The target is a WbuC family cupin fold metalloprotein from Candidatus Gottesmanbacteria.

Target sequence: MLKKIDSNLINKIIFDSQTAPRRRARSNFHQNNEIIQRMVVAFQKDAYIQPHKHQNPDKLEVFICLKGRFLAICFDTSGAIIDHAVFGEKEKIRGIEVSPRLYHTFWPLENDSVIYEVIEGPYDSKTHKKFAAWAPSEEEREKSLEYMDMVKKKLKIIV

Starting antibody Fv, numbered sequentially along each chain: VH: QVHLVQSGAEVKEPGSSVTVSCKASGGTLKLPIISWVRQAPGQGLEWMGGISRFPDFQTSAQRFQGRVTFTADESTTTVYMDLSSLRSDDTAVYYCARVRFSDSSSSSPHDGSYLDSWGQGTLVTVSS VL: EIVMTQSPATLSLSSGERATLSCRASRSDSNNVAWYQQKPGQAPRLLIYDTSNLATGFSARFAGSGSGTEFTLTISSLQSEDSAIYYCQQSQPGLKTTFGQGTKVEIK

Structure prediction before any mutation:
């Protein structure tokens, strides 16, 4: 059977993200034991994804923007920014790929932003992500908002 | 590690209201995200609702909507559950519990929540 | 709305036997499942989070597994202190939480 990313699914996860403590919500097309994991994720503009990498196991990640806009960032091991891109539904860049072992993040630039994400599986919560110690954790809400603002200003991102 | 301490047992008349407090301590500060779960005698666990302060919102299970309210006092790191229009089938042990998330990033294929620290429970008895 | 259905309602086994507890979700969405142990007169304790991660303070005799709509808690060699009621749990956005009705484990 075809699994469809339709307006009803997108609208549902957008609504869920508006009322979620983490300011995001997703719908998975996979089970955790699958080798190809596929999901749609909706975000509000104040959602924060801590810079992280996928290492041991190494995992390739792909993001395609379905709605809105995102800032993608790559970092070296010290937290210095080495690459970035704005990608979006109406941007020249519609999606990005992230190599394994590379510290990266992405942040929504608009409310109600939606991505389609593909990542190698299987999922194991103990090994899935290695978080960057030089960045605030998601639970440090005030610091994470300040950090995103500082990085966006450094990169001269038009919000 | 967060510790949750609840207020003591209460005996209430039908039609009255009850307030149960849940004080968080031993953790890192900020008021944690709290869910409330009750358990009637000999019954299973029933989620009632919860409160978050960052972002600021609360939610309740549909069967309690209009009767339950959650409030928080950040200065004392205490959350309150107010349940009104009590009836005999509200007799239960009421628990508060801290909400944690499986993954701190939204790009994870896995983004569920669980209750890692529980208060000791507060027995509320509604007599006739 | 996700409904969590546990089976069996009661599991009576001898000490040392392998216990298998089942939890079925009404919807397949690669959801997390947590398991809680509750002894008489006590609050529930988190036992398993994220389907298979063992919480601090529990023996490796406890293992969680599953995917899709089917989830399992196993106790590899049942001990007397394992007598308790076990609840599975799944969450939805906005703090919404659903518990199974529980499986009582008792030693013959």
């Amino acid at each position: 059977m075809l699994k469809k990313i339709d307006s009803n699914l997108i609208n549902k996860i957008i609504f869920d993200s508006q009322t979620a403590p983490r300011r995001r919500a997703r719908s998975n097309f996979h089970q955790n034991n699958e080798i190809i994991q596929r999901m749609v994720v909706a975000f509000q503009k104040d959602a924060y994804i801590q810079p992280h990498k996928h290492q041991n196991p190494d995992k390739l990640e792909v993001f395609i923007c379905l709605k809105g806009r995102f800032l993608a960032i790559c970092f070296d091991t010290s937290g210095a920014i080495i690459d970035h891109a704005v990608f979006g539904e109406k941007e020249k860049i519609r999606g990005i790929e992230v190599s394994p072992r590379l510290y990266h993040t992405f942040w929504p630039l608009e409310n109600d932003s939606v991505i389609y994400e593909v990542i190698e599986g299987p999922y194991d919560s103990k090994t899935h992500k290695k978080f960057a110690a030089w960045a605030p954790s998601e639970e440090e809400r005030e610091k994470s908002l300040e950090y995103m603002d500082m990085v966006k200003k450094k990169l001269k991102i038009i919000v | 590690q967060v510790h949750l301490v609840q207020s003591g047992a209460e005996v209430k008349e039908p039609g009255s209201s009850v307030t149960v407090s849940c004080k968080a301590s031993g953790g890192t500060l900020k008021l944690p995200i709290i869910s409330w779960v009750r358990q009637a005698p000999g019954q299973g666990l029933e989620w009632m609702g919860g409160i978050s302060r960052f972002p600021d919102f609360q939610t309740s299970a549909q069967r309690f909507q209009g009767r339950v309210t959650f409030t928080a006092d950040e200065s004392t790191t205490t959350v309150y559950m107010d349940l009104s229009s009590l009836r005999s089938d509200d007799t239960a042990v009421y628990y508060c519990a801290r909400v944690r998330f499986s993954d701190s990033s939204s790009s994870s294929p896995h983004d569920g929540s669980y209750l890692d620290s529980w208060g000791q429970g507060t027995l509320v008895t509604v007599s006739s | 709305e996700i409904v969590m259905t546990q089976s069996p309602a009661t599991l009576s086994l001898s000490s040392g036997e392998r216990a298998t507890l089942s939890c079925r979700a009404s919807r397949s969405d690669s959801n997390n499942v947590a398991w809680y142990q509750q002894k008489p007169g006590q609050a529930p304790r988190l036992l398993i989070y994220d389907t298979s991660n063992l919480a601090t303070g529990f023996s490796a005799r406890f293992a969680g597994s599953g995917s899709g709509t089917e989830f399992t808690l196993t106790i590899s060699s049942l001990q007397s202190e394992d007598s308790a009621i076990y609840y599975c749990q799944q969450s939805q956005p906005g703090l919404k939480t659903t518990f199974g009705q529980g499986t009582k484990v008792e030693i013959k």

All structures and binding effects described here come from computation, not from measurement.

## Candidate 1

What happens when the starting design takes heavy-chain S52N in CDR-H2 and light-chain P93S in CDR-L3?

Prediction: The pair is predicted to boost binding. Heavy-chain S52 only grazes target P21, whereas the longer asparagine rests against it. Light-chain position 93 trades proline's contact with target D16 for serine's with A25. Elsewhere, heavy-chain P55 loses touch with target P21, and heavy-chain D103 loses its packing and salt bridge with target K129.

A closer fit around P21 or a more flexible CDR-L3 may outweigh those losses, but neither change can be credited alone. This candidate becomes the incumbent, the best design so far, and both changes carry forward.

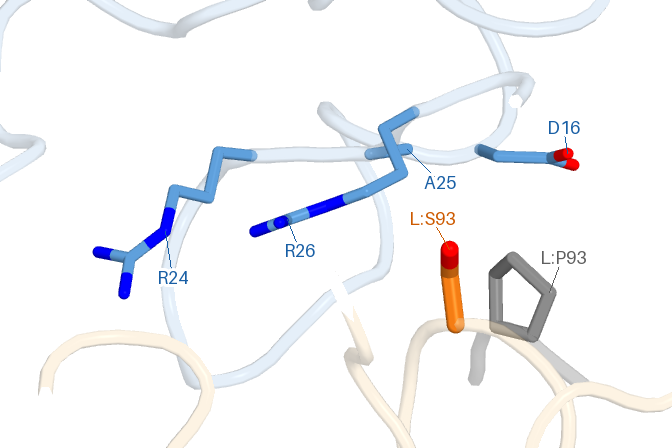
Light-chain P93S is shown near target D16, R24, A25 and R26, with the old side chain gray, the new one orange and target residues blue, as in all close-ups. Throughout, dashed lines are the polar contacts of just the one model drawn; the text goes by what most predictions agree on, which may be fewer bonds.

## Candidate 2

How does the incumbent respond to heavy-chain S107Y and P109T, both in CDR-H3?

Prediction: Together they are expected to hurt. Heavy-chain S107 lightly touches target Y123 and H128, while the tyrosine lies against H30 and Q31. Heavy-chain P109 makes a backbone hydrogen bond to target R26 and leans on Y123, but threonine merely brushes R26.

The binder shifts, and heavy-chain S105 and S106 gain hydrogen bonds to target N28 and N32, respectively. The rearranged loop may fit less well despite these bonds, though either change could be responsible. Neither is kept.

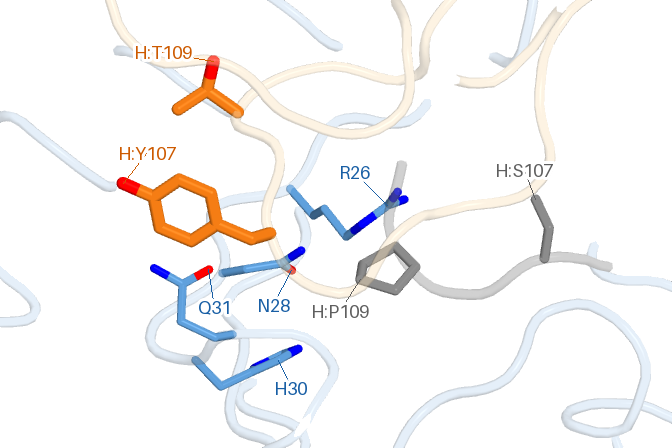
Heavy-chain S107Y and P109T appear with target R26, N28, H30 and Q31, with the old binder superimposed on the new arrangement.

## Candidate 3

What does heavy-chain S105D, a new negative charge in CDR-H3, do?

Prediction: Binding is predicted to stay about the same. The serine makes only glancing contact with target R22, R24 and K129. Aspartate sits against K129, forms a salt bridge with it and makes a backbone hydrogen bond to target R26.

An acid suits these basic neighbors, but the cost of stripping water from the charges may cancel the gain. The incumbent retains S105.

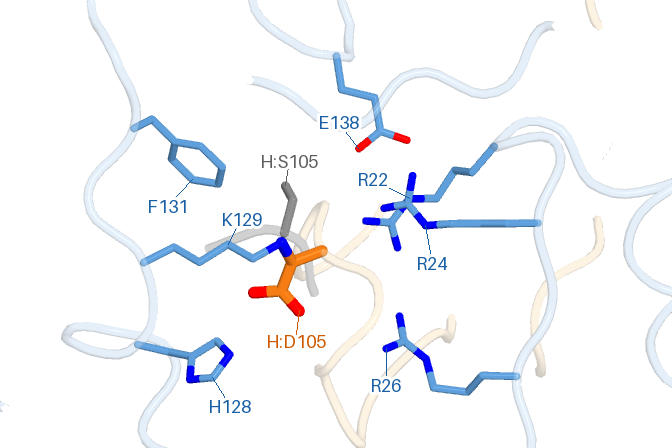
Heavy-chain S105D is drawn among target residues including R22, R24, R26 and K129.

## Candidate 4

What follows from combining heavy-chain F101Y in CDR-H3 with light-chain G94L in CDR-L3?

Prediction: The combination is predicted to destabilize the complex severely. In the incumbent, heavy-chain F101 nestles against target P21 and R22, and light-chain G94 skims T19, A20 and P21. The variant cannot be placed reliably on the target, so its contacts are unknown.

Both changes add bulk beside the same target loop and may crowd it, but their effects cannot be separated. Both are dropped.

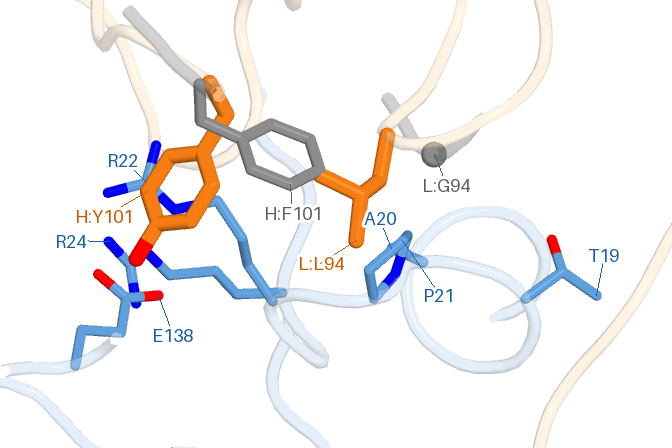
Heavy-chain F101Y and light-chain G94L are overlaid on the incumbent's arrangement, near target residues including T19, A20, P21 and R22.

## Candidate 5

How does heavy-chain S102D in CDR-H3 fare?

Prediction: This change is expected to reduce affinity. Serine and aspartate alike make only marginal contact with target R22, and no salt bridge forms. The contacts do not explain the loss, although an unpaired charge beside heavy-chain D103 could disturb the loop. S102 stays.

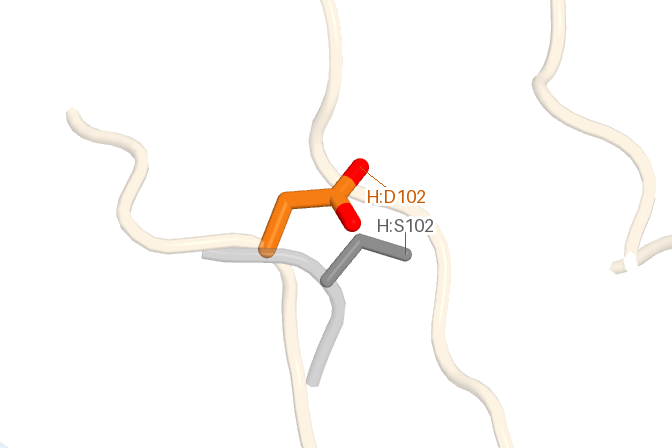
Heavy-chain S102D is shown with no target residue close enough to be drawn.

## Candidate 6

What if heavy-chain N52D turns this CDR-H2 amide into an acid?

Prediction: Diminished binding is predicted. The asparagine rests on target P21, whereas aspartate gives up that contact for a salt bridge with target R141.

The side chains are similar in size, so the charge is the likely cause. A neutral group against the proline ring seems more valuable here than an ion pair. The incumbent keeps N52.

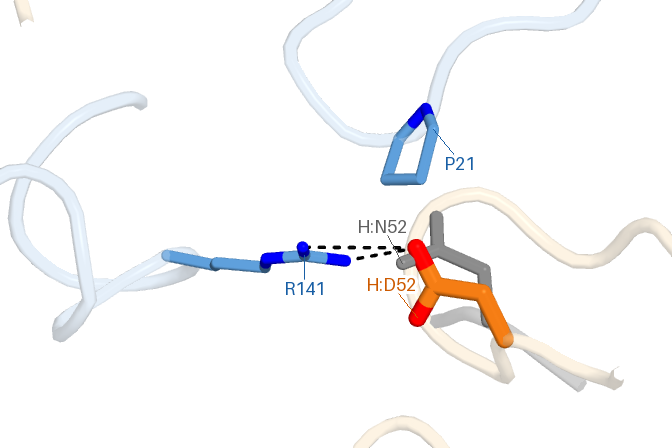
Heavy-chain N52D is drawn with target P21 and R141.

## Candidate 7

What is the effect of heavy-chain F54L, also in CDR-H2?

Prediction: The change is expected to enhance affinity. Phenylalanine makes a backbone hydrogen bond to target R141 and lies along R141, E142 and L145. Leucine preserves the bond and the packing with R141 and E142, but no longer reaches L145.

No contact is gained, so the list of partners does not account for the benefit. A smaller hydrophobic group may simply fit this target helix more comfortably. F54L carries forward in the new incumbent.

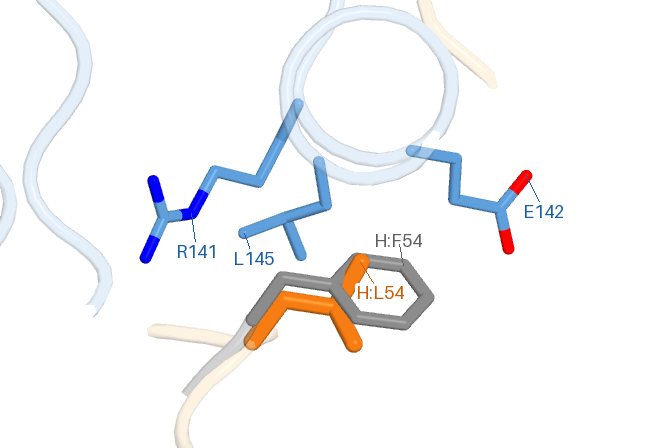
Heavy-chain F54L appears beside target R141, E142 and L145.

## Candidate 8

Does it matter when heavy-chain S107A removes a hydroxyl from CDR-H3?

Prediction: It is expected to make little difference. In the current incumbent, the serine just grazes target R24 and I49, and alanine has no persistent target contact. Elsewhere, light-chain S93 gains packing and a hydrogen bond with target D16.

The hydroxyl at heavy-chain position 107 appears to contribute little. The incumbent stands, with S107.

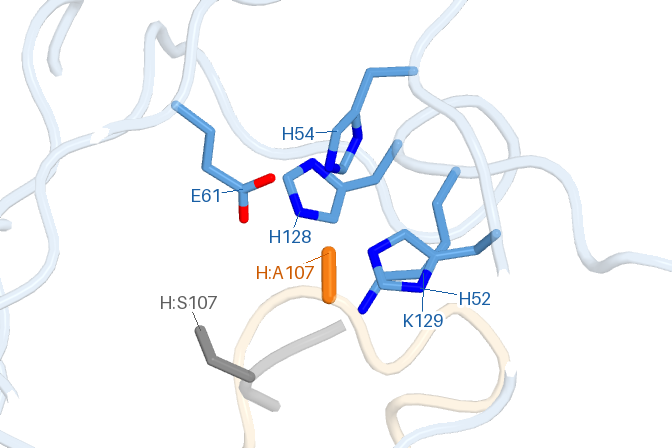
Heavy-chain S107A is shown with target H52, H54, E61, H128 and K129, with the old binder superimposed on the new arrangement.

## Candidate 9

What comes of heavy-chain F101Q, which replaces a CDR-H3 ring with a polar side chain?

Prediction: The swap is predicted to diminish binding. Glutamine still meets target P21 and R22, as phenylalanine does, but the binder shifts. Heavy-chain S105 and P109 gain packing with target K129 and N32, respectively. Meanwhile, heavy-chain R100 loses its packing with target E139, and light-chain N53 loses its hydrogen bond to target S125.

A flexible amide probably anchors the loop less well than a flat, nonpolar ring lying against proline and arginine. F101 remains.

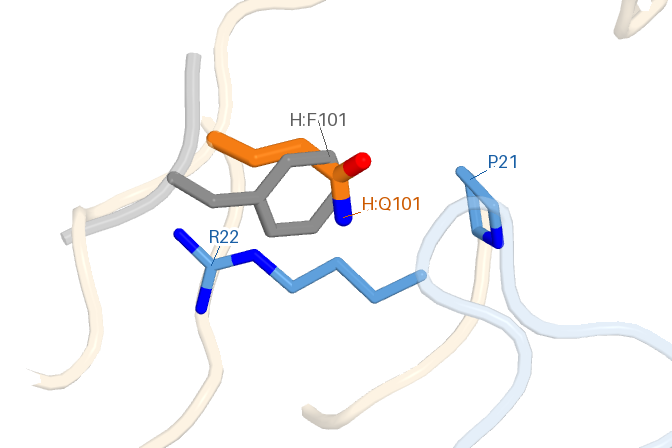
Heavy-chain F101Q is drawn next to target P21 and R22.

## Candidate 10

What happens when heavy-chain F101G removes that side chain altogether?

Prediction: A large loss of affinity is expected. The ring that covers target P21 and R22 is gone, and no dependable bound arrangement emerges. Glycine probably leaves a gap while loosening CDR-H3. The change is discarded.

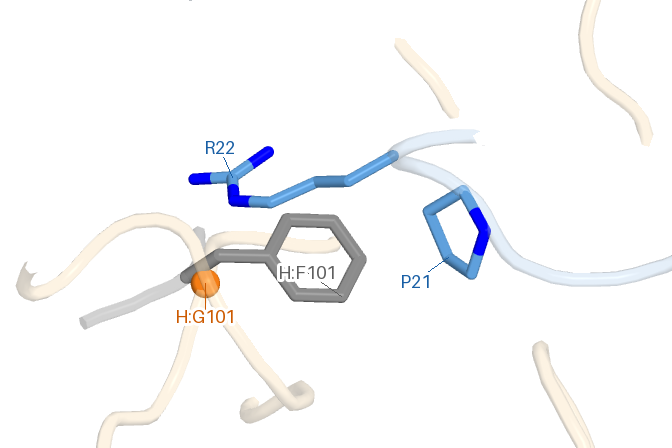
Heavy-chain F101G is shown with target P21 and R22.

## Candidate 11

How does light-chain S93R, a positive charge in CDR-L3, affect the complex?

Prediction: It is predicted to destabilize the complex greatly. Serine fits against target A25. Arginine instead lies against target D16 and forms a salt bridge with it, and the binder moves on the target.

Accommodating the long side chain may cost the wider interface much more than the ion pair returns. The incumbent holds on to S93.

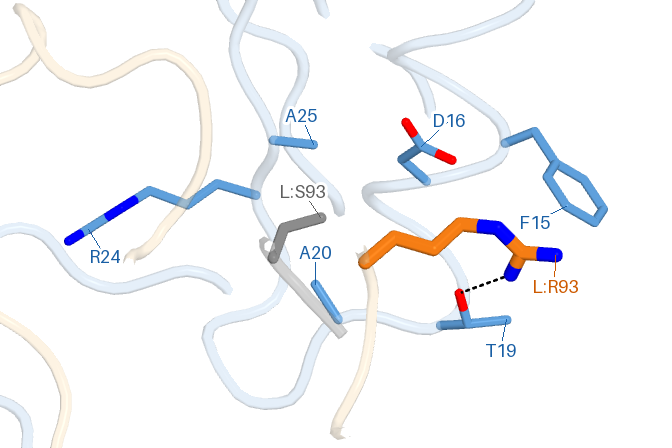
Light-chain S93R appears among target residues including D16, T19, R24 and A25.

## Candidate 12

Where does heavy-chain F101N, a short amide in CDR-H3, lead?

Prediction: This change is expected to hurt badly. Phenylalanine's contact with target P21 and R22 gives way to a model too uncertain to assign contacts.

Asparagine may be too short to preserve the packing that glutamine still manages. That reading also fits the large predicted loss with glycine. F101 is retained.

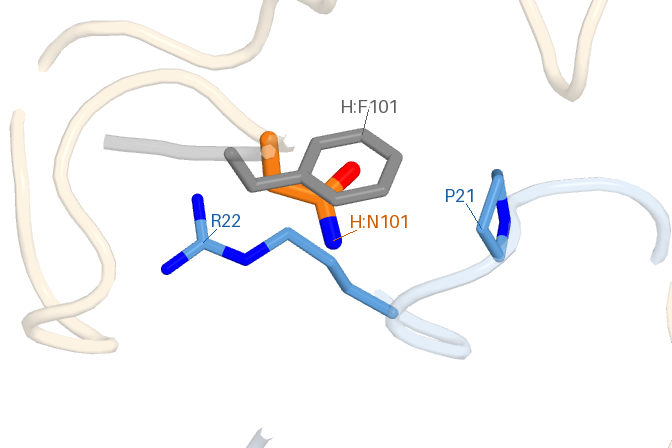
Heavy-chain F101N is drawn beside target P21 and R22.

## Candidate 13

What does light-chain S93F, an aromatic ring in CDR-L3, bring?

Prediction: Reduced affinity is expected. Phenylalanine keeps serine's contact with target A25 and extends to D16, while heavy-chain D111 gains packing with target R22.

The added contact may come at the price of crowding, or of covering an acid with a nonpolar ring. Taken with the arginine result, this suggests that the position prefers a small residue. S93 stays.

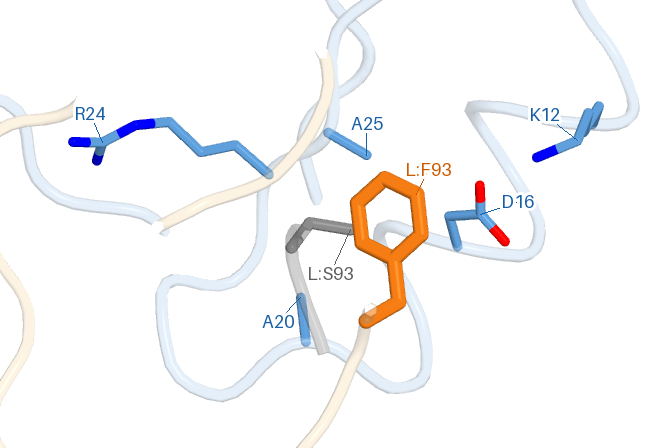
Light-chain S93F is shown among target residues including D16, A20, R24 and A25.

## Candidate 14

What results from heavy-chain P109G in CDR-H3?

Prediction: Glycine is predicted to stabilize the complex. Proline makes backbone hydrogen bonds to target R26 and N28 and presses against Y123. Glycine only brushes R26, N28 and H30.

Direct contacts therefore do not explain the gain. Glycine allows backbone shapes that are difficult for proline or threonine, which may let neighboring residues settle better. This candidate becomes the incumbent, carrying P109G forward.

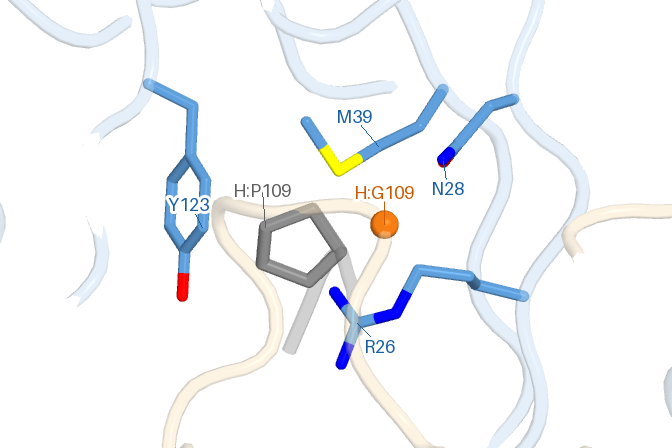
Heavy-chain P109G appears with target R26, N28, M39 and Y123.

## Candidate 15

How does heavy-chain S106Y, a larger side chain in CDR-H3, perform?

Prediction: The change is predicted to diminish binding. S106 makes a backbone hydrogen bond to target R26, which tyrosine exchanges for packing against target I49 and H52. Heavy-chain H110 also loses its backbone hydrogen bond to target R22 and its contact with Y123.

Fitting the ring probably pulls the loop away from more useful partners. S106 is kept.

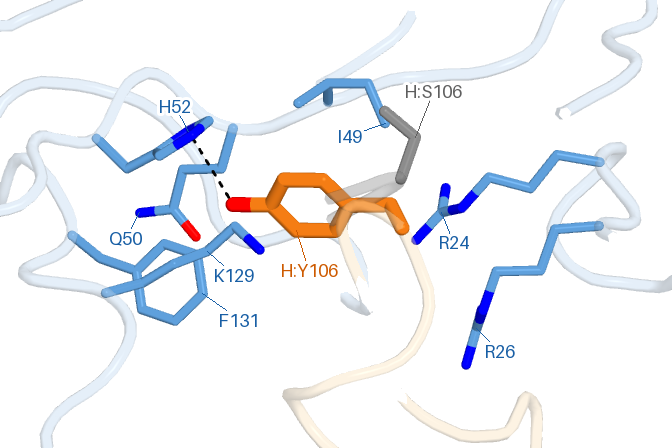
Heavy-chain S106Y is drawn among target residues including R26, I49, H52 and K129.

## The resulting design

The best design overall is candidate 14, with heavy-chain S52N, F54L and P109G and light-chain P93S. It is predicted to bind far better than the starting design, and its interface is modelled with confidence.

Final sequence: VH: QVHLVQSGAEVKEPGSSVTVSCKASGGTLKLPIISWVRQAPGQGLEWMGGINRLPDFQTSAQRFQGRVTFTADESTTTVYMDLSSLRSDDTAVYYCARVRFSDSSSSSGHDGSYLDSWGQGTLVTVSS VL: EIVMTQSPATLSLSSGERATLSCRASRSDSNNVAWYQQKPGQAPRLLIYDTSNLATGFSARFAGSGSGTEFTLTISSLQSEDSAIYYCQQSQSGLKTTFGQGTKVEIK

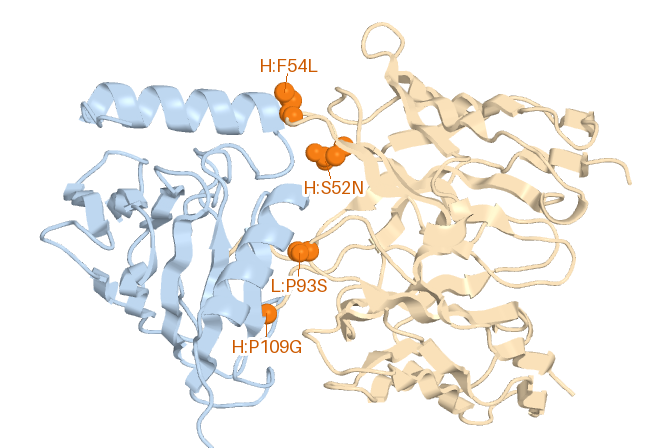
The whole final complex is shown with the target pale blue, the binder pale orange and the side chains that differ from the start as orange spheres.

## What this target wants

The predictions favor a close, uncharged fit around target P21, supplied by heavy-chain N52, F57 and F101 and light-chain L95. Phenylalanine at heavy-chain 101, which also meets target R22, is preferred to every replacement tried alone. Against target R141 and E142, leucine is favored over phenylalanine at heavy-chain 54.

The modelled polar anchors are heavy-chain D111, paired with target R22 and R26, and heavy-chain R100, paired with target E139. Heavy-chain H110 hydrogen-bonds to target R22 and N32 and rests on Y123, while light-chain N53 bonds to target S125. These positions were not varied, so the case for keeping them rests on contacts alone.

Small residues are favored where CDR-H3 runs along target R24 and R26, notably serine at heavy-chain 106 and glycine at 109, and also at light-chain 93 beside target A25. Heavy-chain 105 tolerates aspartate, and 107 tolerates alanine.

The predictions argue against bulk at heavy-chain 106 or light-chain 93, and against acids at heavy-chain 52 or 102. They also caution against adding charge just to gain a salt bridge, since none of the changes that introduce one at the altered position improves predicted binding.